# Substitutions in a nanobody against the DegV protein DR_1986

The target was the DegV domain-containing protein DR_1986 from *Deinococcus radiodurans*.

Target sequence: MSIAIVTDSTSDLTPEHLAALGVTGVPLYVLFEGQLYQDGVQLSARQLVEGVRAGKAIPSTSQPSPAEFAQAYAQALEHADEVLSLHISGQLSGTVGSARLAAQEFGGRVTVVDTHTVTLGLGLQVLRAAELVRAGQSVPQIVQTLERVYPQADLRFTVDTLDFLRLNGRIGGASALLGGLLNIKPLLVVRGGRVDAGGRVRGQKKALADLAEHVRRYVSQHGGARVAFLATVGGEEDRAAVRAQLSDLHFQDMGDHEIGAVVTVHAGPGAVGVALEPLSA

Starting nanobody, numbered sequentially: EVKLVESGGGLVQPGGSLRLSCAASGFTFSRFLMGWYRQTPGKQRDLVADIRWEGETKYGDSVKGRFTISRDNTKNTVYLQMNSLKPEDTAVYYCARGSKFWDIHKGFDFDHWGQGTQVTVSS

Co-folded model of the target and the binder:
Amino acid sequence: MSIAIVTDSTSDLTPEHLAALGVTGVPLYVLFEGQLYQDGVQLSARQLVEGVRAGKAIPSTSQPSPAEFAQAYAQALEHADEVLSLHISGQLSGTVGSARLAAQEFGGRVTVVDTHTVTLGLGLQVLRAAELVRAGQSVPQIVQTLERVYPQADLRFTVDTLDFLRLNGRIGGASALLGGLLNIKPLLVVRGGRVDAGGRVRGQKKALADLAEHVRRYVSQHGGARVAFLATVGGEEDRAAVRAQLSDLHFQDMGDHEIGAVVTVHAGPGAVGVALEPLSA
Amino acid sequence: EVKLVESGGGLVQPGGSLRLSCAASGFTFSRFLMGWYRQTPGKQRDLVADIRWEGETKYGDSVKGRFTISRDNTKNTVYLQMNSLKPEDTAVYYCARGSKFWDIHKGFDFDHWGQGTQVTVSS
């Protein structure tokens, strides 16, 4: 049975990358200055950051509609027997709820997964699912593999300010880091499908070292890792600095990634992070 | 309308056997995970067994080796063969349909349940 994979734009895999995998990406939206823009199609992260810096408006985001998912599923089912649909955490977005409603129309041919993560945490799950489809696994086998991987997966990052997370209502347990003084940098994780506190350090240099040391510890503890490096616009040099600290370490390099516009609305410019999974399921 | 109708419950002596059936209608049966759960008064429903649409099975620890779940997709029916029954197996047994929604942390949801069939194991 052939399987089509559908995900949403918060995976932060580019449309070109998704197309090369044969994966459909359903864009979320950015609302900015009275206009709705499709994430990664009508608005890049760079355009968003430049617009925010130039204007007074605070952007927001919205999920795709059930109708948009239904259209994506109908199109995928023209060429596949069933759909595996992987989405940003339901604790962070209504996207998975829209997908779930749409899936009801397809007689059990669409399986929807709340991945409990975002950005390249989701992106790595999408990449693994695509690998497993090519290896001939069934939808239940793929989901079972992702379930085994998930408790060992990690998404760790730092932001320039908690303000974007706070203003947009996605700060979660990271609110425990509010009130930091004198160059204190928050370290954040995704835990239980929500943003949570990962610690705090003094200064950006130590925050980047903490990210690199976290990768090093992970590789040691798990005997290897799949590692993606990520940043919002303005964090690219810092992302490169984290990577450079790991030049002596062997891991499966899943590449450098730009965090897209929707996630940038919530994380702000200048964020940098790593997404980690075990080498084998 | 999704319907799940259990049958085969009853009174049996310890060490005996029963075979439960669940007749399903109103959906494409072969595309869904199906399961059996049981409930004693004052407790939450516990997994007895489930069977996925590709045929893989899972059992609760207390019933492994004694109970067998199976399905017949041509009859839209899921079965539970219960052998070597014990008094602690006394419960209402429910047939359930797994949804096509999976939470990677919590697992899959169940979206439809039957009315249940009583199994009583007593001397």

All structures and outcomes were computed predictions, and none was tested by experiment.

## Round 1: E56N

The CDR2 substitution E56N ranked far lower than the starting design. E56 had only grazed target Q144, yet the variant could not be placed reliably on the target. So slight a contact did not explain the loss, and the starting design remained the parent.

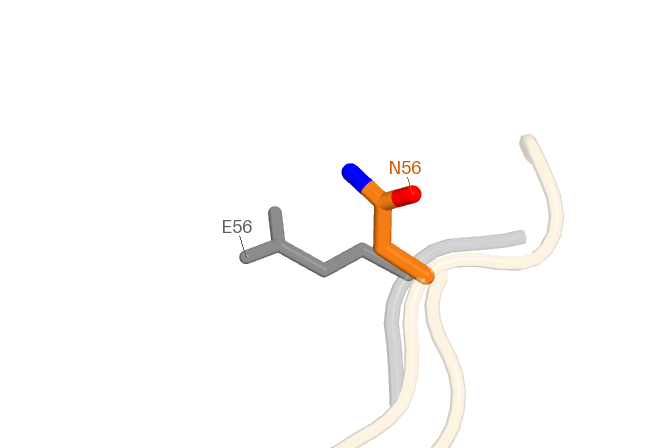
E56N, with the parent overlaid on the variant's pose: old side chain gray, new one orange, and no target residue (blue in other close-ups) near enough to draw. The close-ups each come from a single predicted structure, whose polar contacts are dashed; a bond that most other predictions lack is treated as absent in the text.

## Round 2: R31T and F32L

Together, R31T and F32L in CDR1 were predicted to be severely damaging and were dropped. R31 had hydrogen-bonded to the backbone of target G107 and lain against G108 and R109, while F32 also touched G108. The variant had no dependable pose. Shorter side chains may have lost their hold on this target loop.

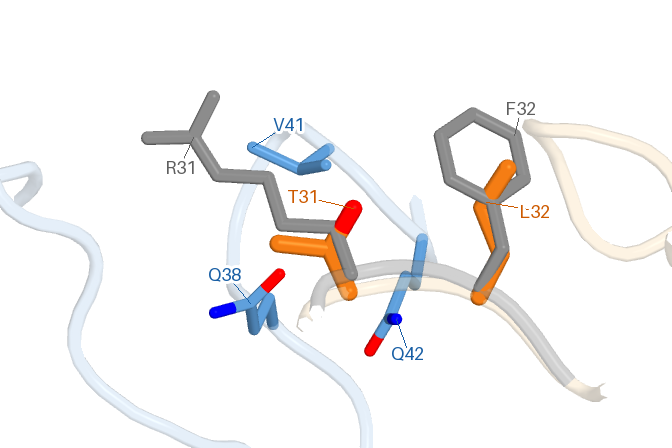
R31T and F32L near target Q38, V41 and Q42, with the parent overlaid on the variant's pose.

## Round 3: E54W and I104M

The modelled interface deteriorated with E54W in CDR2 and I104M in CDR3, so the parent stayed. W54 touched target P140, as glutamate had, gaining no partner for its bulk. M104 kept the backbone hydrogen bond to target D114 but lost isoleucine's packing against V113 and H116. Binder R31 also lost its bond to target G107. Neither substitution could be blamed alone.

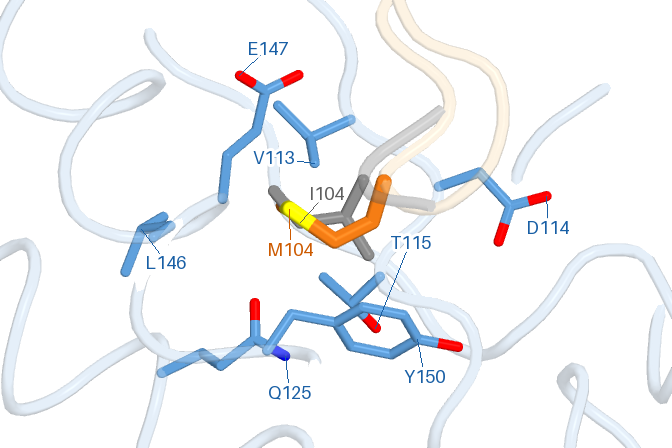
I104M among target V113, D114, T115, L146, E147 and Y150.

## Round 4: R52T and E56D

The CDR2 pair R52T and E56D ranked higher and became the parent. T52 packed against target P140, which arginine had merely brushed, while D56 stayed at the fringe near Q141 and Q144. Binder W102 gained a hydrogen bond to target E147. Compact residues may have fitted the start of this helix better.

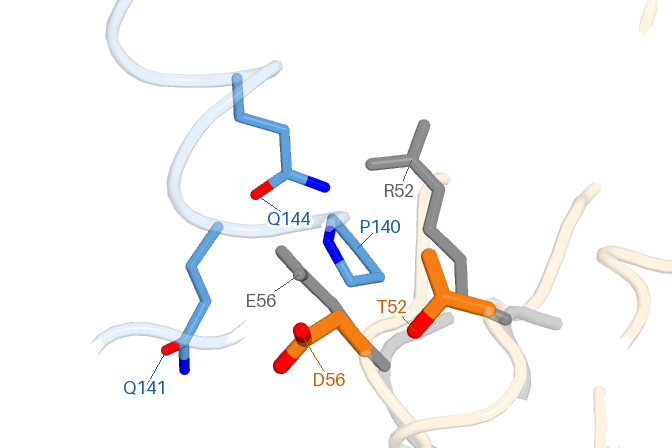
R52T and E56D beside target P140, Q141 and Q144.

## Round 5: F108E

F108E in CDR3 ranked far worse and was discarded. F108 had made no persistent target contact, so lost contacts did not explain why the variant lacked a credible pose. The ring may have supported the shape of CDR3 in a way that a charged side chain could not.

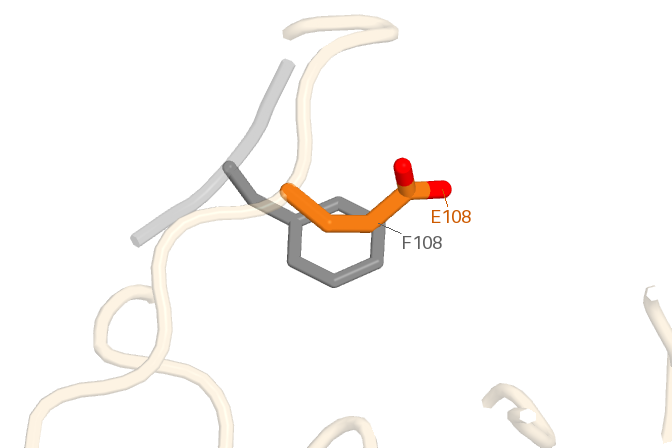
F108E, with the parent overlaid on the variant's pose and no target residue near enough to draw.

## Round 6: R31K and D56E

Combining R31K with the reversion D56E gave a variant predicted to bind much more weakly, and the parent was retained. R31 had engaged target G107 through R109, and D56 had skimmed Q141 and Q144. No reliable complex emerged, although both charges were conserved. Because E56 had been workable in the starting design, suspicion fell on lysine, which lacks arginine's broad hydrogen-bonding group, but it was not tested alone.

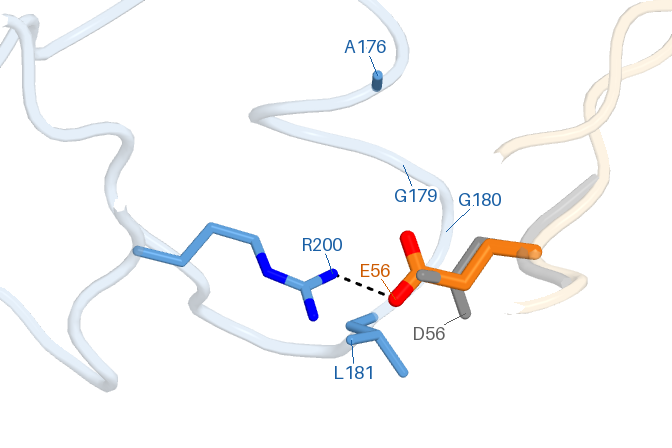
D56E near target A176, G179, G180, L181 and R200, with the parent overlaid on the variant's pose.

## Round 7: K100Y

K100Y in CDR3 was predicted to be highly damaging and was not kept. K100 had hydrogen-bonded to target G108 and T111 and paired its backbone with V112. With tyrosine, the nanobody's placement became uncertain, perhaps because a rigid ring could not lie along the target strand as a flexible chain did.

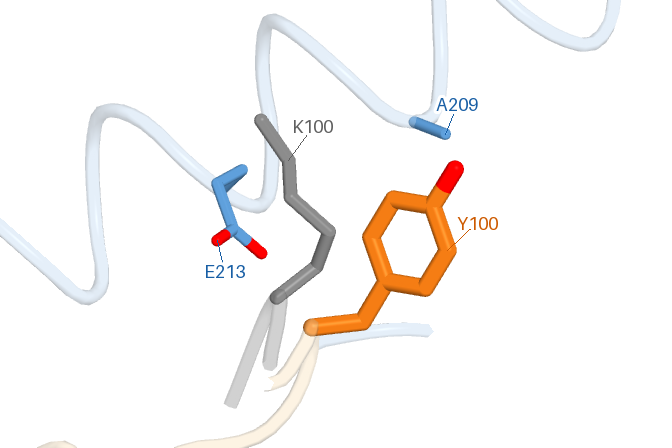
K100Y near target A209 and E213, with the parent overlaid on the variant's pose.

## Round 8: F32Y and W102Y

With F32Y in CDR1 and W102Y in CDR3, the modelled interface improved greatly, giving a new parent. Y32 still rested on target G108 and added a hydrogen bond to its backbone. Y102 preserved the backbone pairing with target V112 and D114 and the bond to E147, while adding packing against V113 and a hydrogen bond to the V143 backbone. Binder F108 also reached target T111 and V143. Each tyrosine plausibly combined aromatic packing with a useful hydroxyl, though their contributions were not separated.

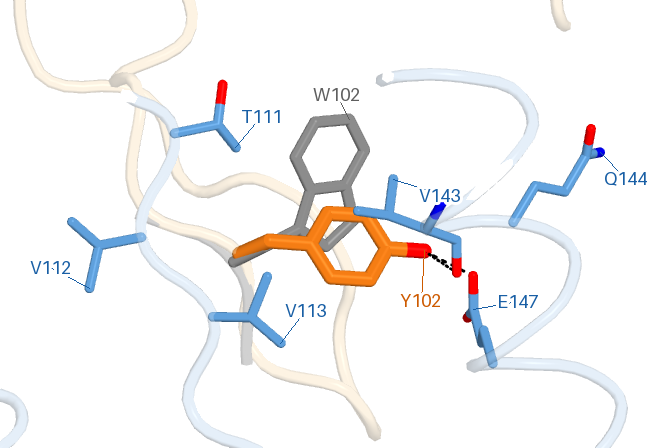
W102Y among target T111, V112, V113, V143, Q144 and E147.

## Round 9: W53Y

W53Y in CDR2 ranked lower and was set aside. Tryptophan had covered target V139 and P140; tyrosine kept P140 and hydrogen-bonded to E82 but left V139. Binder Y102 also lost its bonds to target V143 and E147. The new polar contact apparently did not repay these losses.

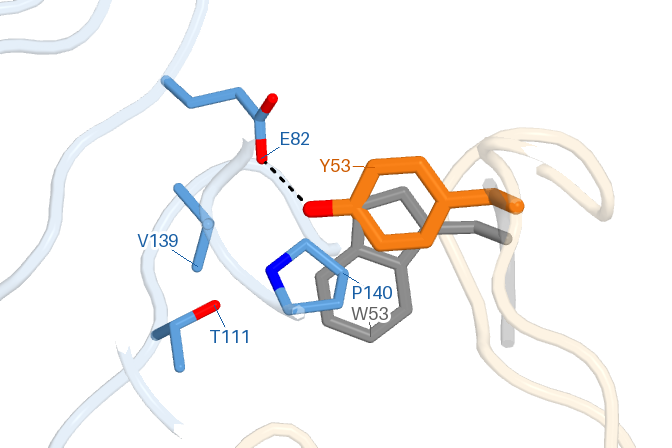
W53Y beside target E82, T111, V139 and P140.

## Round 10: K100N and G107N

Weaker binding was predicted for K100N with G107N, both in the nanobody's CDR3, leaving the parent unchanged. N100 retained the hydrogen bonds to target G108 and V112 but lost the packing against G108, V110 and T111, probably because asparagine was too short. Binder G107 had lightly touched target E147, whereas N107 found no stable partner.

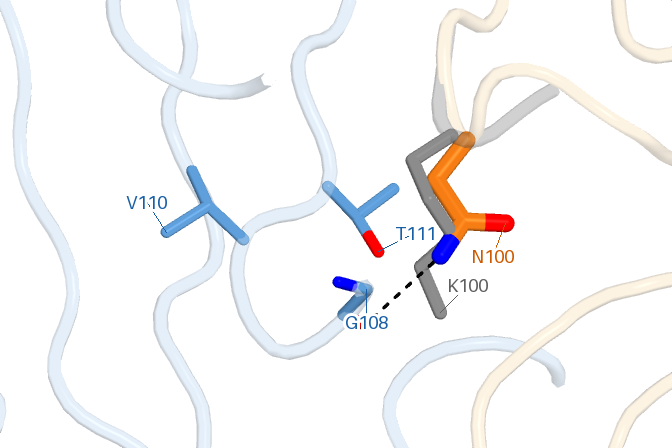
K100N beside target G108, V110 and T111.

## Round 11: K100Q and I104M

K100Q with I104M ranked slightly better, and both were carried forward. Q100 kept the bonds to target G108 and V112 and, unlike asparagine, still packed against G108, though not V110 or T111. M104 held isoleucine's contacts except for target E147. Nearby, binder H105 gained a hydrogen bond to target Y150 and packing against Y150 and G192, which may have offset the losses. Since I104M had also appeared in a losing pair, methionine itself was not clearly advantageous.

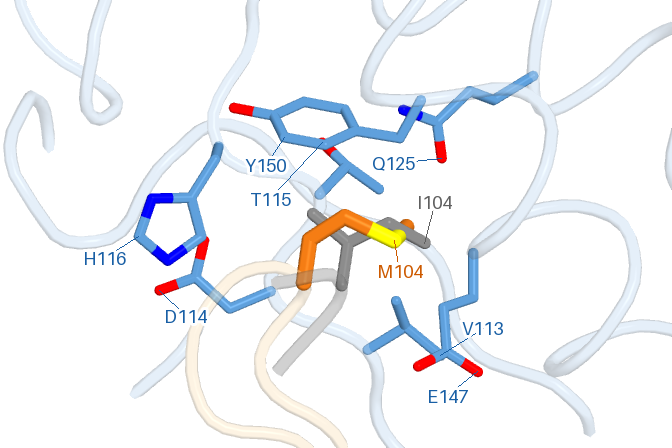
I104M among target V113, D114, T115, H116, E147 and Y150.

## Round 12: W53Q and M104Y

The modelled interface deteriorated sharply with W53Q and M104Y, and neither was adopted. In the parent, W53 had bonded to target E82 and covered V139 and P140, while M104 had nestled among T115, H116, L146 and Y150. The variant yielded no trustworthy pose. Lost aromatic surface at binder position 53, crowding at 104, or both could have been responsible.

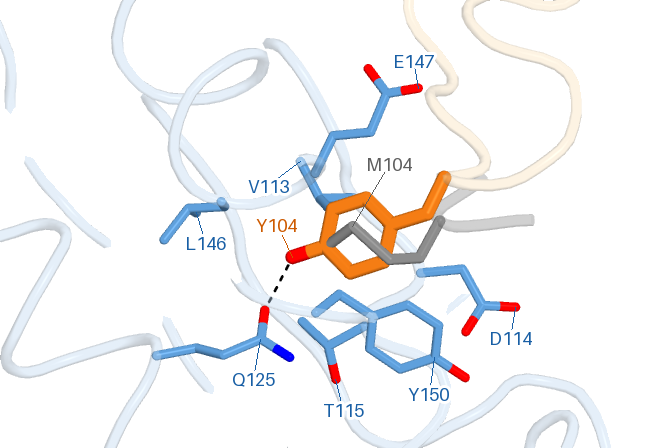
M104Y among target V113, D114, T115, L146, E147 and Y150.

## Round 13: R31Q and F101E

R31Q and the CDR3 substitution F101E together ranked worse, so the parent stood. Q31 removed a positive charge beside target R109 and bonded to the G108 backbone. E101 formed a salt bridge with target R100 but gave up phenylalanine's packing against V96, V112 and D114, and binder D109 lost its own bridge to R100. The variant seemingly exchanged one salt bridge for another while sacrificing nonpolar contact.

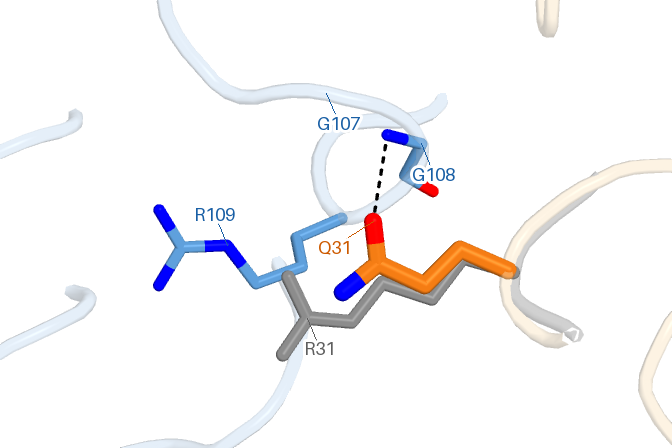
R31Q beside target G107, G108 and R109.

## Round 14: R31D and Q100N

The variant carrying R31D and Q100N was predicted to bind far more weakly and was rejected. Despite its complementary charge, D31 formed no salt bridge with target R109 and lost contact with it. N100 again kept its hydrogen bonds but no longer packed against target G108. Both side chains may have been too short to cover this loop.

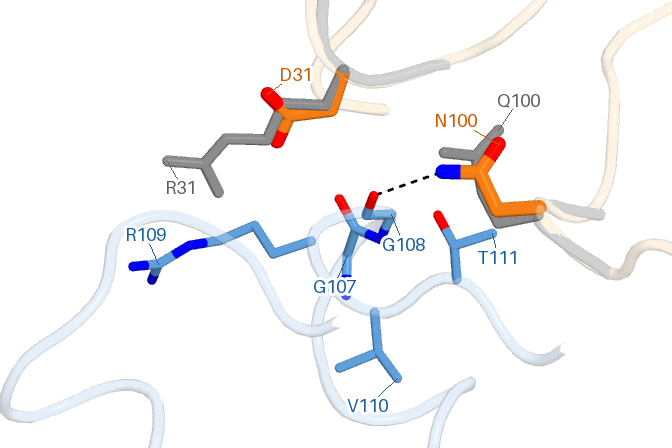
Q100N and R31D beside target G107, G108, R109, V110 and T111.

## The design with F32Y, R52T, E56D, K100Q, W102Y and I104M

The best design came from round 11. It ranked far above the start, and its interface was predicted with confidence.

Final sequence: EVKLVESGGGLVQPGGSLRLSCAASGFTFSRYLMGWYRQTPGKQRDLVADITWEGDTKYGDSVKGRFTISRDNTKNTVYLQMNSLKPEDTAVYYCARGSQFYDMHKGFDFDHWGQGTQVTVSS

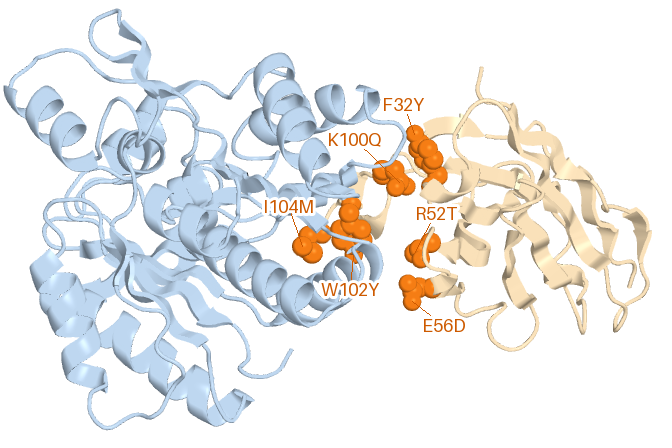
The whole final complex, with the target pale blue, the nanobody pale orange and the side chains that differ from the start as orange spheres.

## What the predictions favored

The predictions favored a CDR3 whose backbone at positions 100, 102 and 104 paired with target strand residues V112 and D114. The preferred side chains were long, flexible glutamine or lysine at 100, phenylalanine at 101, tyrosine at 102 between strand and helix, and aliphatic methionine or isoleucine at 104. Binder D103 and H105 extended this patch to target H116 and Y150.

On the flanks, the higher-ranking designs placed R31 and Y32 against the target's G108 loop, and compact T52 and broad W53 against P140. They also kept an acidic residue at 56 and phenylalanine at 108, both sensitive despite sparse contacts.

Single substitutions argued against tyrosine at 53 or 100, asparagine at 56 and glutamate at 108. Paired ones cautioned, less conclusively, against replacing R31 and against leucine at 32, glutamine at 53, asparagine at 100, glutamate at 101 and tyrosine at 104. In general, new polar contacts fared best in the models when the existing packing was preserved.